# Interface edits in a minibinder against a Clostridium PqqD family chaperone

The starting design is a 67-residue minibinder that lays an N-terminal strand and a set of helices against the β-sheet of its target, a PqqD family chaperone of lasso peptide biosynthesis from Clostridium. All structures and effects on binding described here are computed estimates, not measurements.

Target sequence: MVSKLISLDSIVSQKEDVDVTELNKEKIMMDLDKGKYFMLNETGSAIWDTINEPKSVSEIIESIIKEYDIDRETCESTVLEYLEKLRHEEIVFIN

Starting design: QLEFEYFITPEELEEFGISRRELRARIRARAAEFRRAGGTARAYVFMLREFARYLRRRYRRRRRRRQ

Structure prediction before any mutation:
Amino acid sequence: MVSKLISLDSIVSQKEDVDVTELNKEKIMMDLDKGKYFMLNETGSAIWDTINEPKSVSEIIESIIKEYDIDRETCESTVLEYLEKLRHEEIVFIN
Amino acid sequence: QLEFEYFITPEELEEFGISRRELRARIRARAAEFRRAGGTARAYVFMLREFARYLRRRYRRRRRRRQ
Repeated sequence: MVSKLISLDSIVSQKEDVDVTELNKEKIMMDLDKGKYFMLNETGSAIWDTINEPKSVSEIIESIIKEYDIDRETCESTVLEYLEKLRHEEIVFIN
Repeated sequence: QLEFEYFITPEELEEFGISRRELRARIRARAAEFRRAGGTARAYVFMLREFARYLRRRYRRRRRRRQ
């Protein structure tokens, strides 16, 4: 099954009931529905924090650029890649 | 793909008779302690592994006693 491509106007939302523990700019994400936990590095942690409410990918990118010294093209590719990983594990949903 | 590890699966929770709410509360309490102590993510993962091992030993042994 091929997932629909994530675009700049895709709306991203967090799965509810994911227990998040932040330690030293990383996150341990616990999904008790599946009995799994994941570690997000600093990049993934920052992306996750921007989606505290549903947001478009472009809004996520703008938020990251405002906080970090990163060029737009690098930010866009990094955000899209990370969002695909999070969608695959079903801890974020794309509109 | 994100790297993941299993904690206690839904099948194990049902087998053990532990509510998800109770398990979540225990996890949240431990997370709060680690945050207050300035614990590392690695130490926290070690604790999660040990907690899962403890639960499996306690509840599978208890289940066997019930026949």

The binder's strand extends the target's sheet, with backbone hydrogen bonds from Glu5 to target Tyr37 and from Phe7, in the following loop, to target Gly35. Binder Leu2 and Phe4 lie against target Phe38. On binder helix 2, Arg20 forms a salt bridge with target Asp33, while Arg24 and Arg28 pair with target Asp19. On helix 3, Ala41, Tyr44, Val45 and Leu48 cover a largely hydrophobic face formed by target Thr21, Leu23, Ile28, Met30, Tyr37 and Met39.

Each mutant is built on the running best, initially the starting design, and compared with it. Residues belong to the binder unless marked as the target's.

## 1. Glu3Ala, Arg24Lys, Tyr44Gln, Leu48Ile

Carrying Glu3Ala, Arg24Lys, Tyr44Gln and Leu48Ile, the modelled complex appears far less stable than the starting one. The mutant cannot be placed reliably on the target, so its contacts are unknown. Tyr44 originally covers target Thr21, Leu23 and Ile28, and Leu48 covers target Met30 and Tyr37. A polar glutamine and a β-branched isoleucine may suit this face poorly, although no edit is isolated.

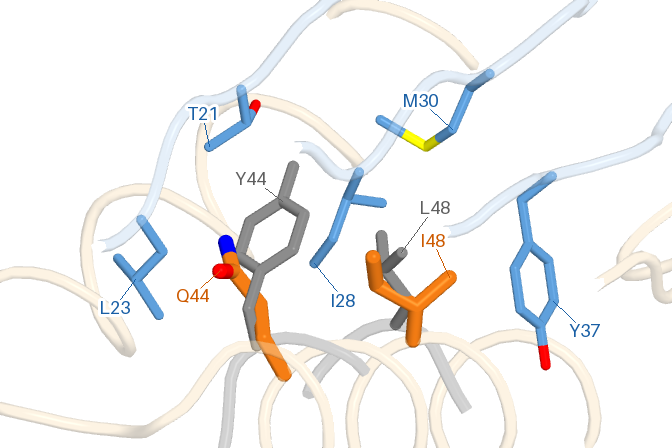
Tyr44Gln and Leu48Ile, with old side chains in gray, new ones in orange, and target Thr21, Leu23, Ile28, Met30 and Tyr37 in blue. The close-ups each come from a single predicted structure, whose polar contacts are dashed; some don't hold up in repeat predictions, and the text doesn't count them.

## 2. Gln1Gly, Val45Phe

Gln1Gly with Val45Phe is predicted to favor complex formation. Val45 reaches only target Tyr37, whereas Phe45 spans target Ile28, Tyr37 and Met39, and its backbone hydrogen-bonds to that tyrosine. Glu3 gains backbone pairing with target Met39, although Glu5 loses a side-chain hydrogen bond. Position 1 only grazes target Lys85 in either form, so better filling of the hydrophobic face is the likelier explanation. Both edits are carried forward.

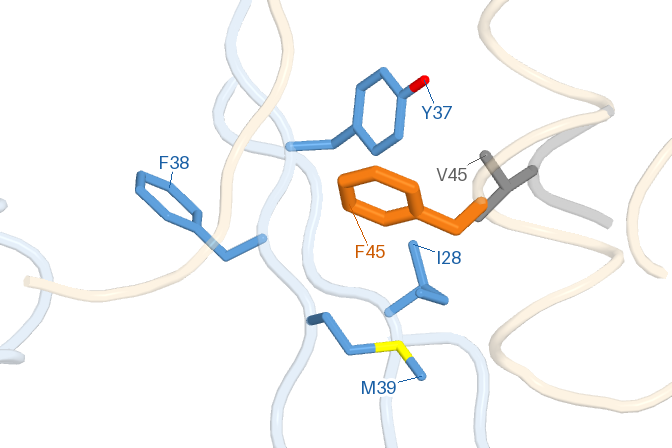
Val45Phe beside target Ile28, Tyr37, Phe38 and Met39.

## 3. Tyr6Pro, Ile27Phe

In terms of predicted binding, Tyr6Pro with Ile27Phe is a step backward from the running best. On helix 2, Phe27 keeps the contact with target Met30 and adds target Asp19, Thr21 and Ile28, but Pro6 gives up the tyrosine's packing against target Lys36. Proline also fits β-strands poorly, which may outweigh the added contacts.

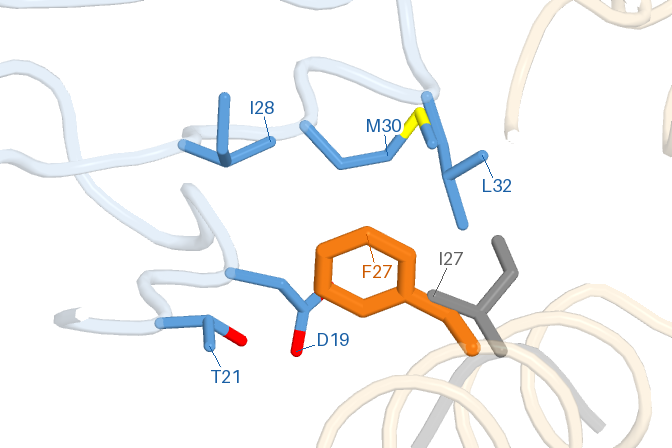
Ile27Phe among target Asp19, Thr21, Ile28, Met30 and Leu32.

## 4. Arg20Lys, Ile27Phe

With Arg20Lys and Ile27Phe, the modelled complex appears about as stable as the running best. Lys20 retains arginine's contact with target Leu32 and its salt bridge to target Asp33, suggesting that either positive side chain serves. Phe27 adds contact with target Asp19, while Leu48 loses target Met30, possibly an even exchange. The running best is unchanged.

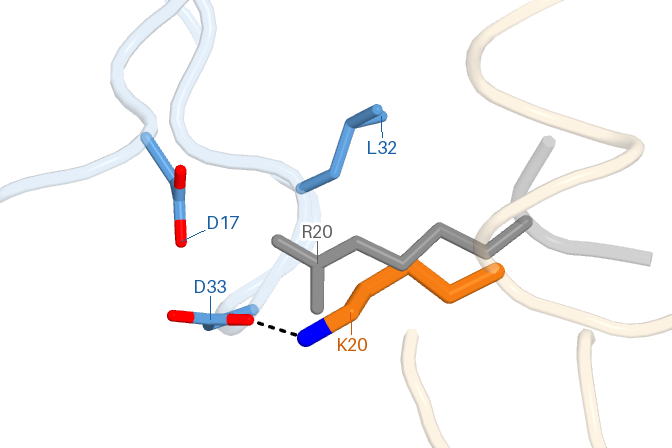
Arg20Lys near target Asp17, Leu32 and Asp33.

## 5. Ile8Phe, Arg35Tyr

Ile8Phe with Arg35Tyr is expected to disfavor complex formation. Loop residue 8, previously just brushing target Gly35, now forms a backbone hydrogen bond with it. On helix 2, Tyr35 keeps the contact with target Leu23 and adds packing and a hydrogen bond with target Thr21. These gains do not explain the decline.

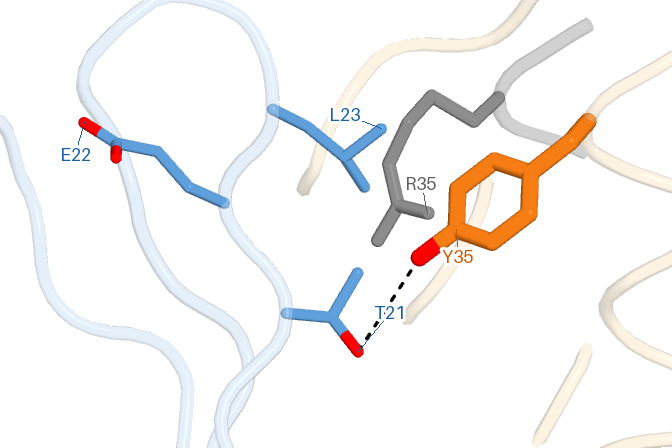
Arg35Tyr beside target Thr21, Glu22 and Leu23.

## 6. Ile27Phe, Arg35Val

For computed binding, Ile27Phe with Arg35Val is neither a clear gain nor a clear loss. Phe27 again meets target Asp19 and Met30, while the short Val35 largely withdraws from target Leu23. Elsewhere, Tyr44 gains a hydrogen bond to target Thr21 and Leu48 loses target Met30. The changes may roughly cancel, and the running best stays as it is.

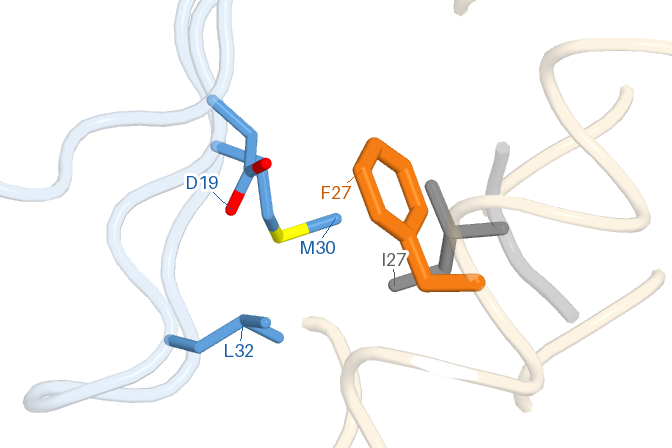
Ile27Phe with target Asp19, Met30 and Leu32.

## 7. Glu3Ile, Ala41Met, Arg42Trp, Phe45Tyr

Carrying Glu3Ile, Ala41Met, Arg42Trp and Phe45Tyr, the complex is predicted to be less stable than the running best. Positions 3, 42 and 45 keep their contacts. Met41 extends to target Glu22 and Lys27, but Arg35 and Tyr44 lose target Leu23. The methionine may crowd its neighbors, or the Tyr45 hydroxyl may be costly to bury on a nonpolar surface.

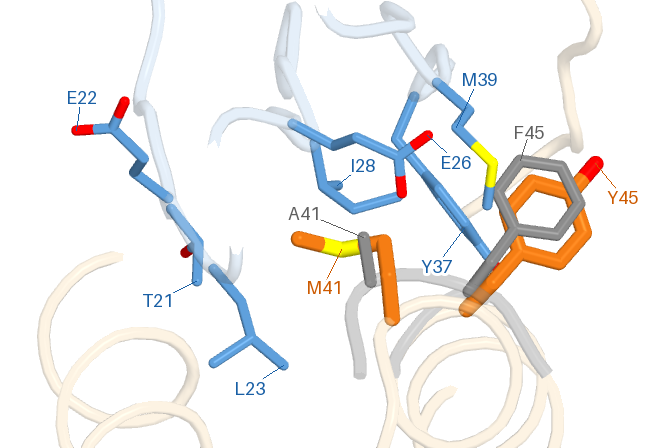
Ala41Met and Phe45Tyr with target Glu22, Leu23, Glu26, Ile28, Tyr37 and Met39.

## 8. Arg20Thr, Ala41Glu

Arg20Thr with Ala41Glu is predicted to strongly disfavor complex formation. No dependable binding arrangement emerges, so interpretation rests on the old contacts. Ala41 nestles among target Leu23, Glu26, Ile28 and Met39, where glutamate would probably face both desolvation and charge repulsion. Neutral Thr20, moreover, cannot form the salt bridge to target Asp33.

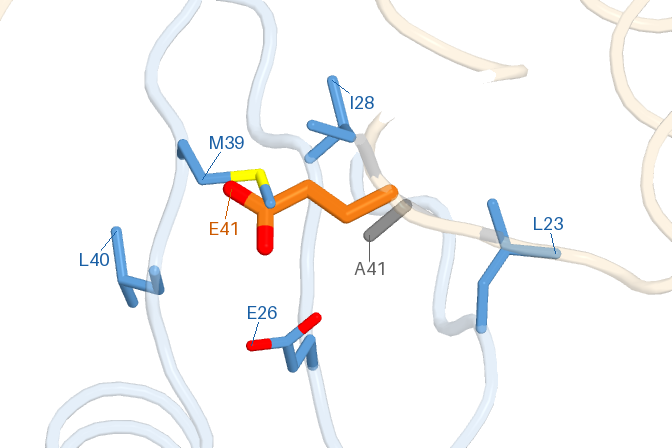
Ala41Glu, with the mutant superimposed on the earlier design's pose, near target Leu23, Glu26, Ile28, Met39 and Leu40.

## 9. Glu5Val, Tyr6Pro, Pro10Ser, Arg49Gly

In modelled binding, the set of Glu5Val, Tyr6Pro, Pro10Ser and Arg49Gly falls behind the running best. Val5 and Gly49 keep their hydrogen bonds to target Tyr37, which involve the binder's backbone. Pro6 again loses target Lys36, Ser10 on helix 1 drifts from target Asp33, and Glu3 no longer pairs with target Met39. A disturbed strand is a plausible cause.

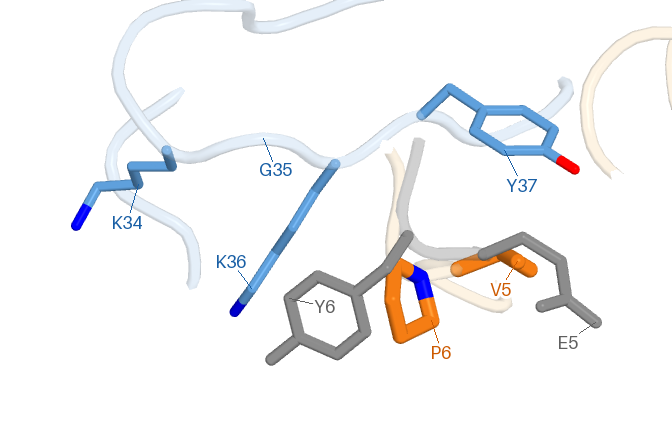
Glu5Val and Tyr6Pro alongside target Lys34, Gly35, Lys36 and Tyr37.

## 10. Arg24Ser, Ile27Arg, Ala41Ile, Phe45Leu

With Arg24Ser, Ile27Arg, Ala41Ile and Phe45Leu, the computed complex appears far less stable than the running best. Ser24 hydrogen-bonds to target Asp19 and Arg27 takes over the salt bridge, but positions 27 and 48 lose target Met30. Ile41 shifts off target Met39, and Leu45 loses target Tyr37. The preserved charge pairing seems unable to compensate for poorer hydrophobic coverage.

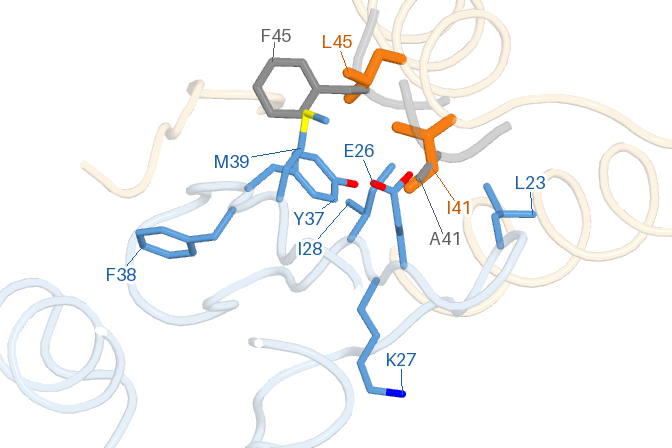
Ala41Ile and Phe45Leu with target Leu23, Glu26, Lys27, Ile28, Tyr37 and Met39.

## 11. Leu23Phe, Arg24Gln

Leu23Phe with Arg24Gln, both on binder helix 2, is expected to leave complex formation essentially unaffected. Both positions still rest against target Leu32, although Gln24 loses the packing and salt bridge with target Asp19. That bridge appears dispensable here, perhaps because Arg28 pairs with the same aspartate. The edits are not carried forward.

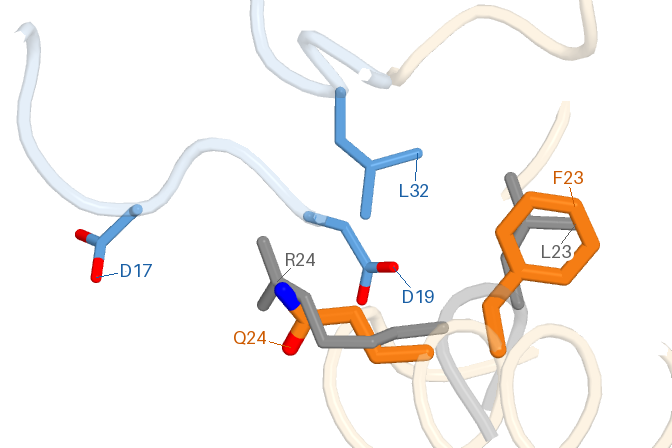
Arg24Gln and Leu23Phe near target Asp17, Asp19 and Leu32.

## 12. Arg35Met, Leu48Ala

In terms of predicted binding, Arg35Met with Leu48Ala is a large step backward. Met35 keeps target Leu23 and gains target Thr21, which Tyr44 relinquishes. Ala48 still meets target Tyr37 but falls short of target Met30. Truncating the leucine probably leaves a hydrophobic cavity, although a contribution from Met35 cannot be excluded.

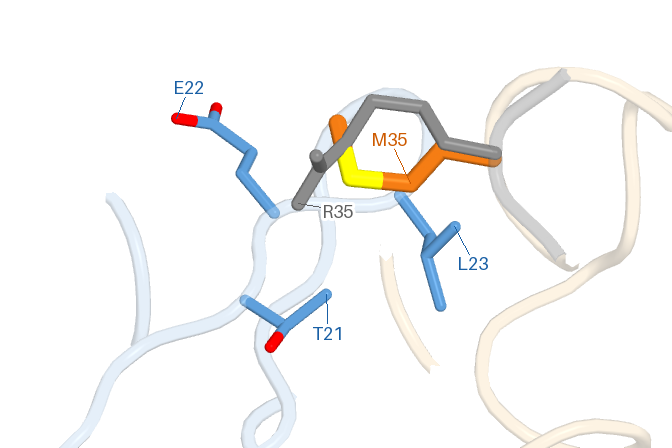
Arg35Met beside target Thr21, Glu22 and Leu23.

## 13. Tyr6Ser, Arg24His, Ile27Val, Arg49Met

Carrying Tyr6Ser, Arg24His, Ile27Val and Arg49Met, the modelled complex appears less stable than the running best. Val27 and Met49 preserve their predecessors' contacts. Ser6 loses target Lys36, and His24 replaces the salt bridge to target Asp19 with a hydrogen bond. Since mutant 11 tolerates losing that bridge, the missing ring at position 6 is the stronger suspect.

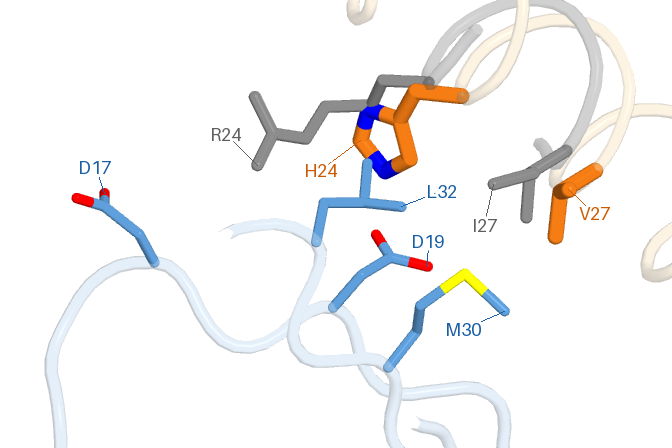
Arg24His and Ile27Val with target Asp17, Asp19, Met30 and Leu32.

## 14. Tyr6Pro, Arg20Lys, Arg35Val, Phe45Val

Together, Tyr6Pro, Arg20Lys, Arg35Val and Phe45Val are predicted to disfavor complex formation. Val45 gives up target Ile28 and Met39, Pro6 loses target Lys36, and the backbone pairing of Glu3 with target Met39 disappears. Lys20 keeps its salt bridge, while Val35 recedes from target Leu23. These last two edits also occur in neutral mutants, so positions 6 and 45 more likely account for the decline.

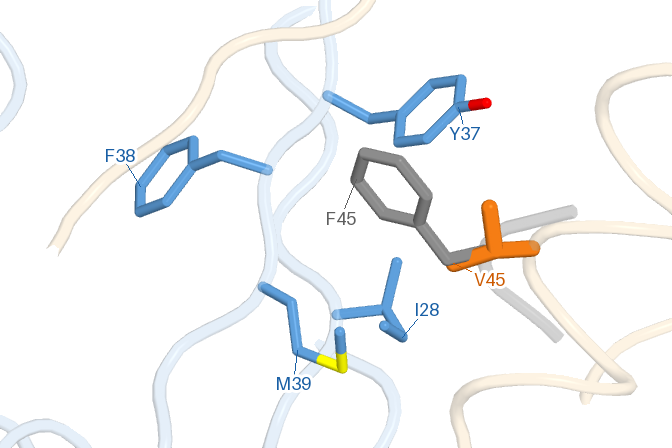
Phe45Val beside target Ile28, Tyr37, Phe38 and Met39.

## 15. Ile27Phe, Arg35Val, Tyr44Phe, Arg49Gly

For computed binding, the set of Ile27Phe, Arg35Val, Tyr44Phe and Arg49Gly is an improvement over the running best. The first two edits are neutral together in mutant 6, which points to Tyr44Phe, Arg49Gly or both in this background. The contacts do not explain the gain: Phe44 covers target Thr21, Leu23 and Ile28 as tyrosine does, and Gly49 on helix 3 keeps the backbone hydrogen bond to target Tyr37. A ring without a hydroxyl may simply be easier to bury. All four edits are carried forward.

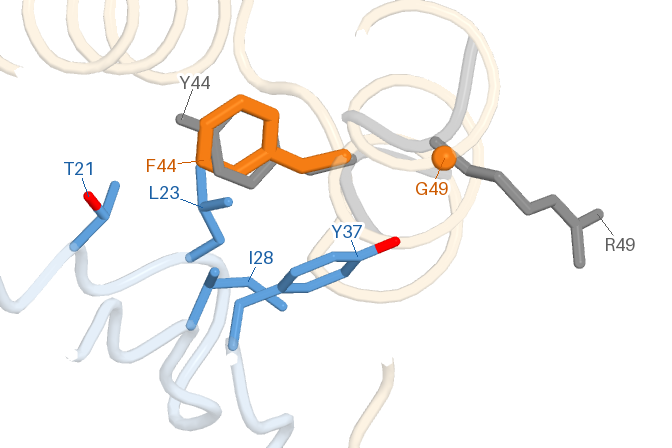
Tyr44Phe and Arg49Gly with target Thr21, Leu23, Ile28 and Tyr37.

## 16. Tyr6Phe, Pro10Asn, Arg24Tyr, Phe44Lys

With Tyr6Phe, Pro10Asn, Arg24Tyr and Phe44Lys, the complex is expected to be far less stable than the running best. The mutant's position on the target is too uncertain to assign contacts. Lys44 would bring a charge to the patch around target Leu23 and Ile28, echoing the polar substitution in mutant 1. The other edits could also disturb contacts with target Lys36, Lys34 and Asp19.

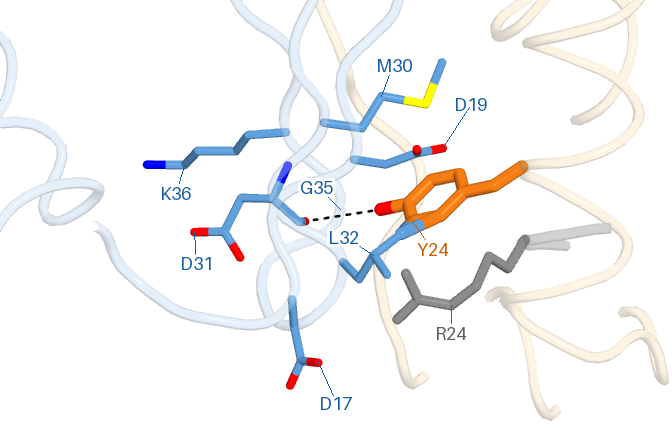
Arg24Tyr near target Asp17, Asp19, Met30, Asp31 and Leu32.

## 17. Tyr6Gly, Thr9Val, Phe27His, Phe45Met

Tyr6Gly, Thr9Val, Phe27His and Phe45Met together are predicted to strongly disfavor complex formation. Again, no trustworthy bound structure is obtained. Thr9 is a peripheral loop residue, but the other edits replace rings that lie against target Lys36, Met30 and the patch around Tyr37. Poorer packing and a strand loosened by glycine are plausible causes that cannot be separated.

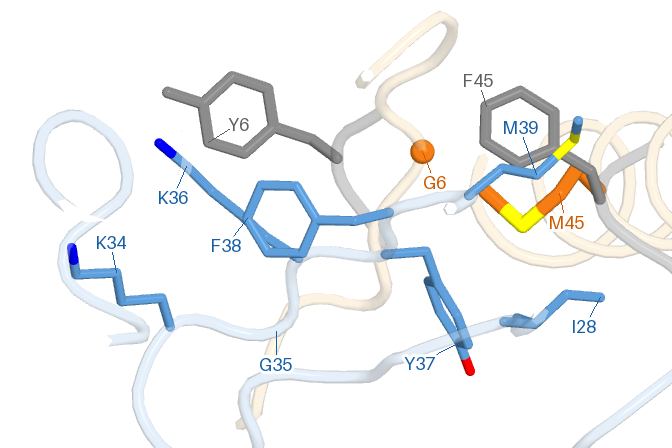
Phe45Met and Tyr6Gly with target Ile28, Gly35, Lys36, Tyr37 and Met39.

## Final design and what the target favors

The best design overall is mutant 15, which carries Gln1Gly, Ile27Phe, Arg35Val, Tyr44Phe, Val45Phe and Arg49Gly. It is predicted to bind better than the starting design, and its interface is modelled with confidence.

Final design: GLEFEYFITPEELEEFGISRRELRARFRARAAEFVRAGGTARAFFFMLGEFARYLRRRYRRRRRRRQ

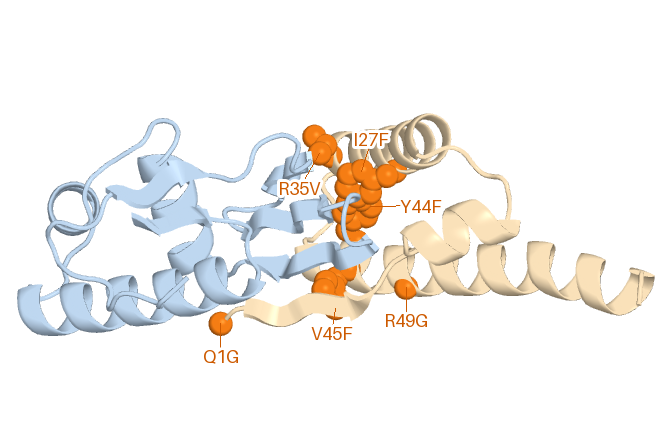
The final complex, with the target in pale blue, the binder in pale orange, and side chains that differ from the start as orange spheres.

The predictions favor a binder that extends the target's sheet and covers its hydrophobic face. Backbone groups at positions 3, 5 and 7 pair with target Met39, Tyr37 and Gly35, supported by nonpolar Leu2, Phe4 and Phe7 and by Tyr6 against target Lys36. On helix 3, the favored arrangement is a small alanine at 41, phenylalanines at 44 and 45, and a leucine at 48 that reaches target Met30. On helix 2, isoleucine or phenylalanine suits position 27, and arginine or lysine at 20 complements target Asp33. The salt bridge from position 24 appears optional with Arg28 present.

The predictions argue against proline or small residues at 6, polar or charged residues at 27 and 44, bulky or acidic residues at 41, and smaller side chains at 45 and 48. Each of these cautions is inferred from mutants with several edits, and together they suggest that an intact strand and close hydrophobic fit matter more to this target than added peripheral contacts.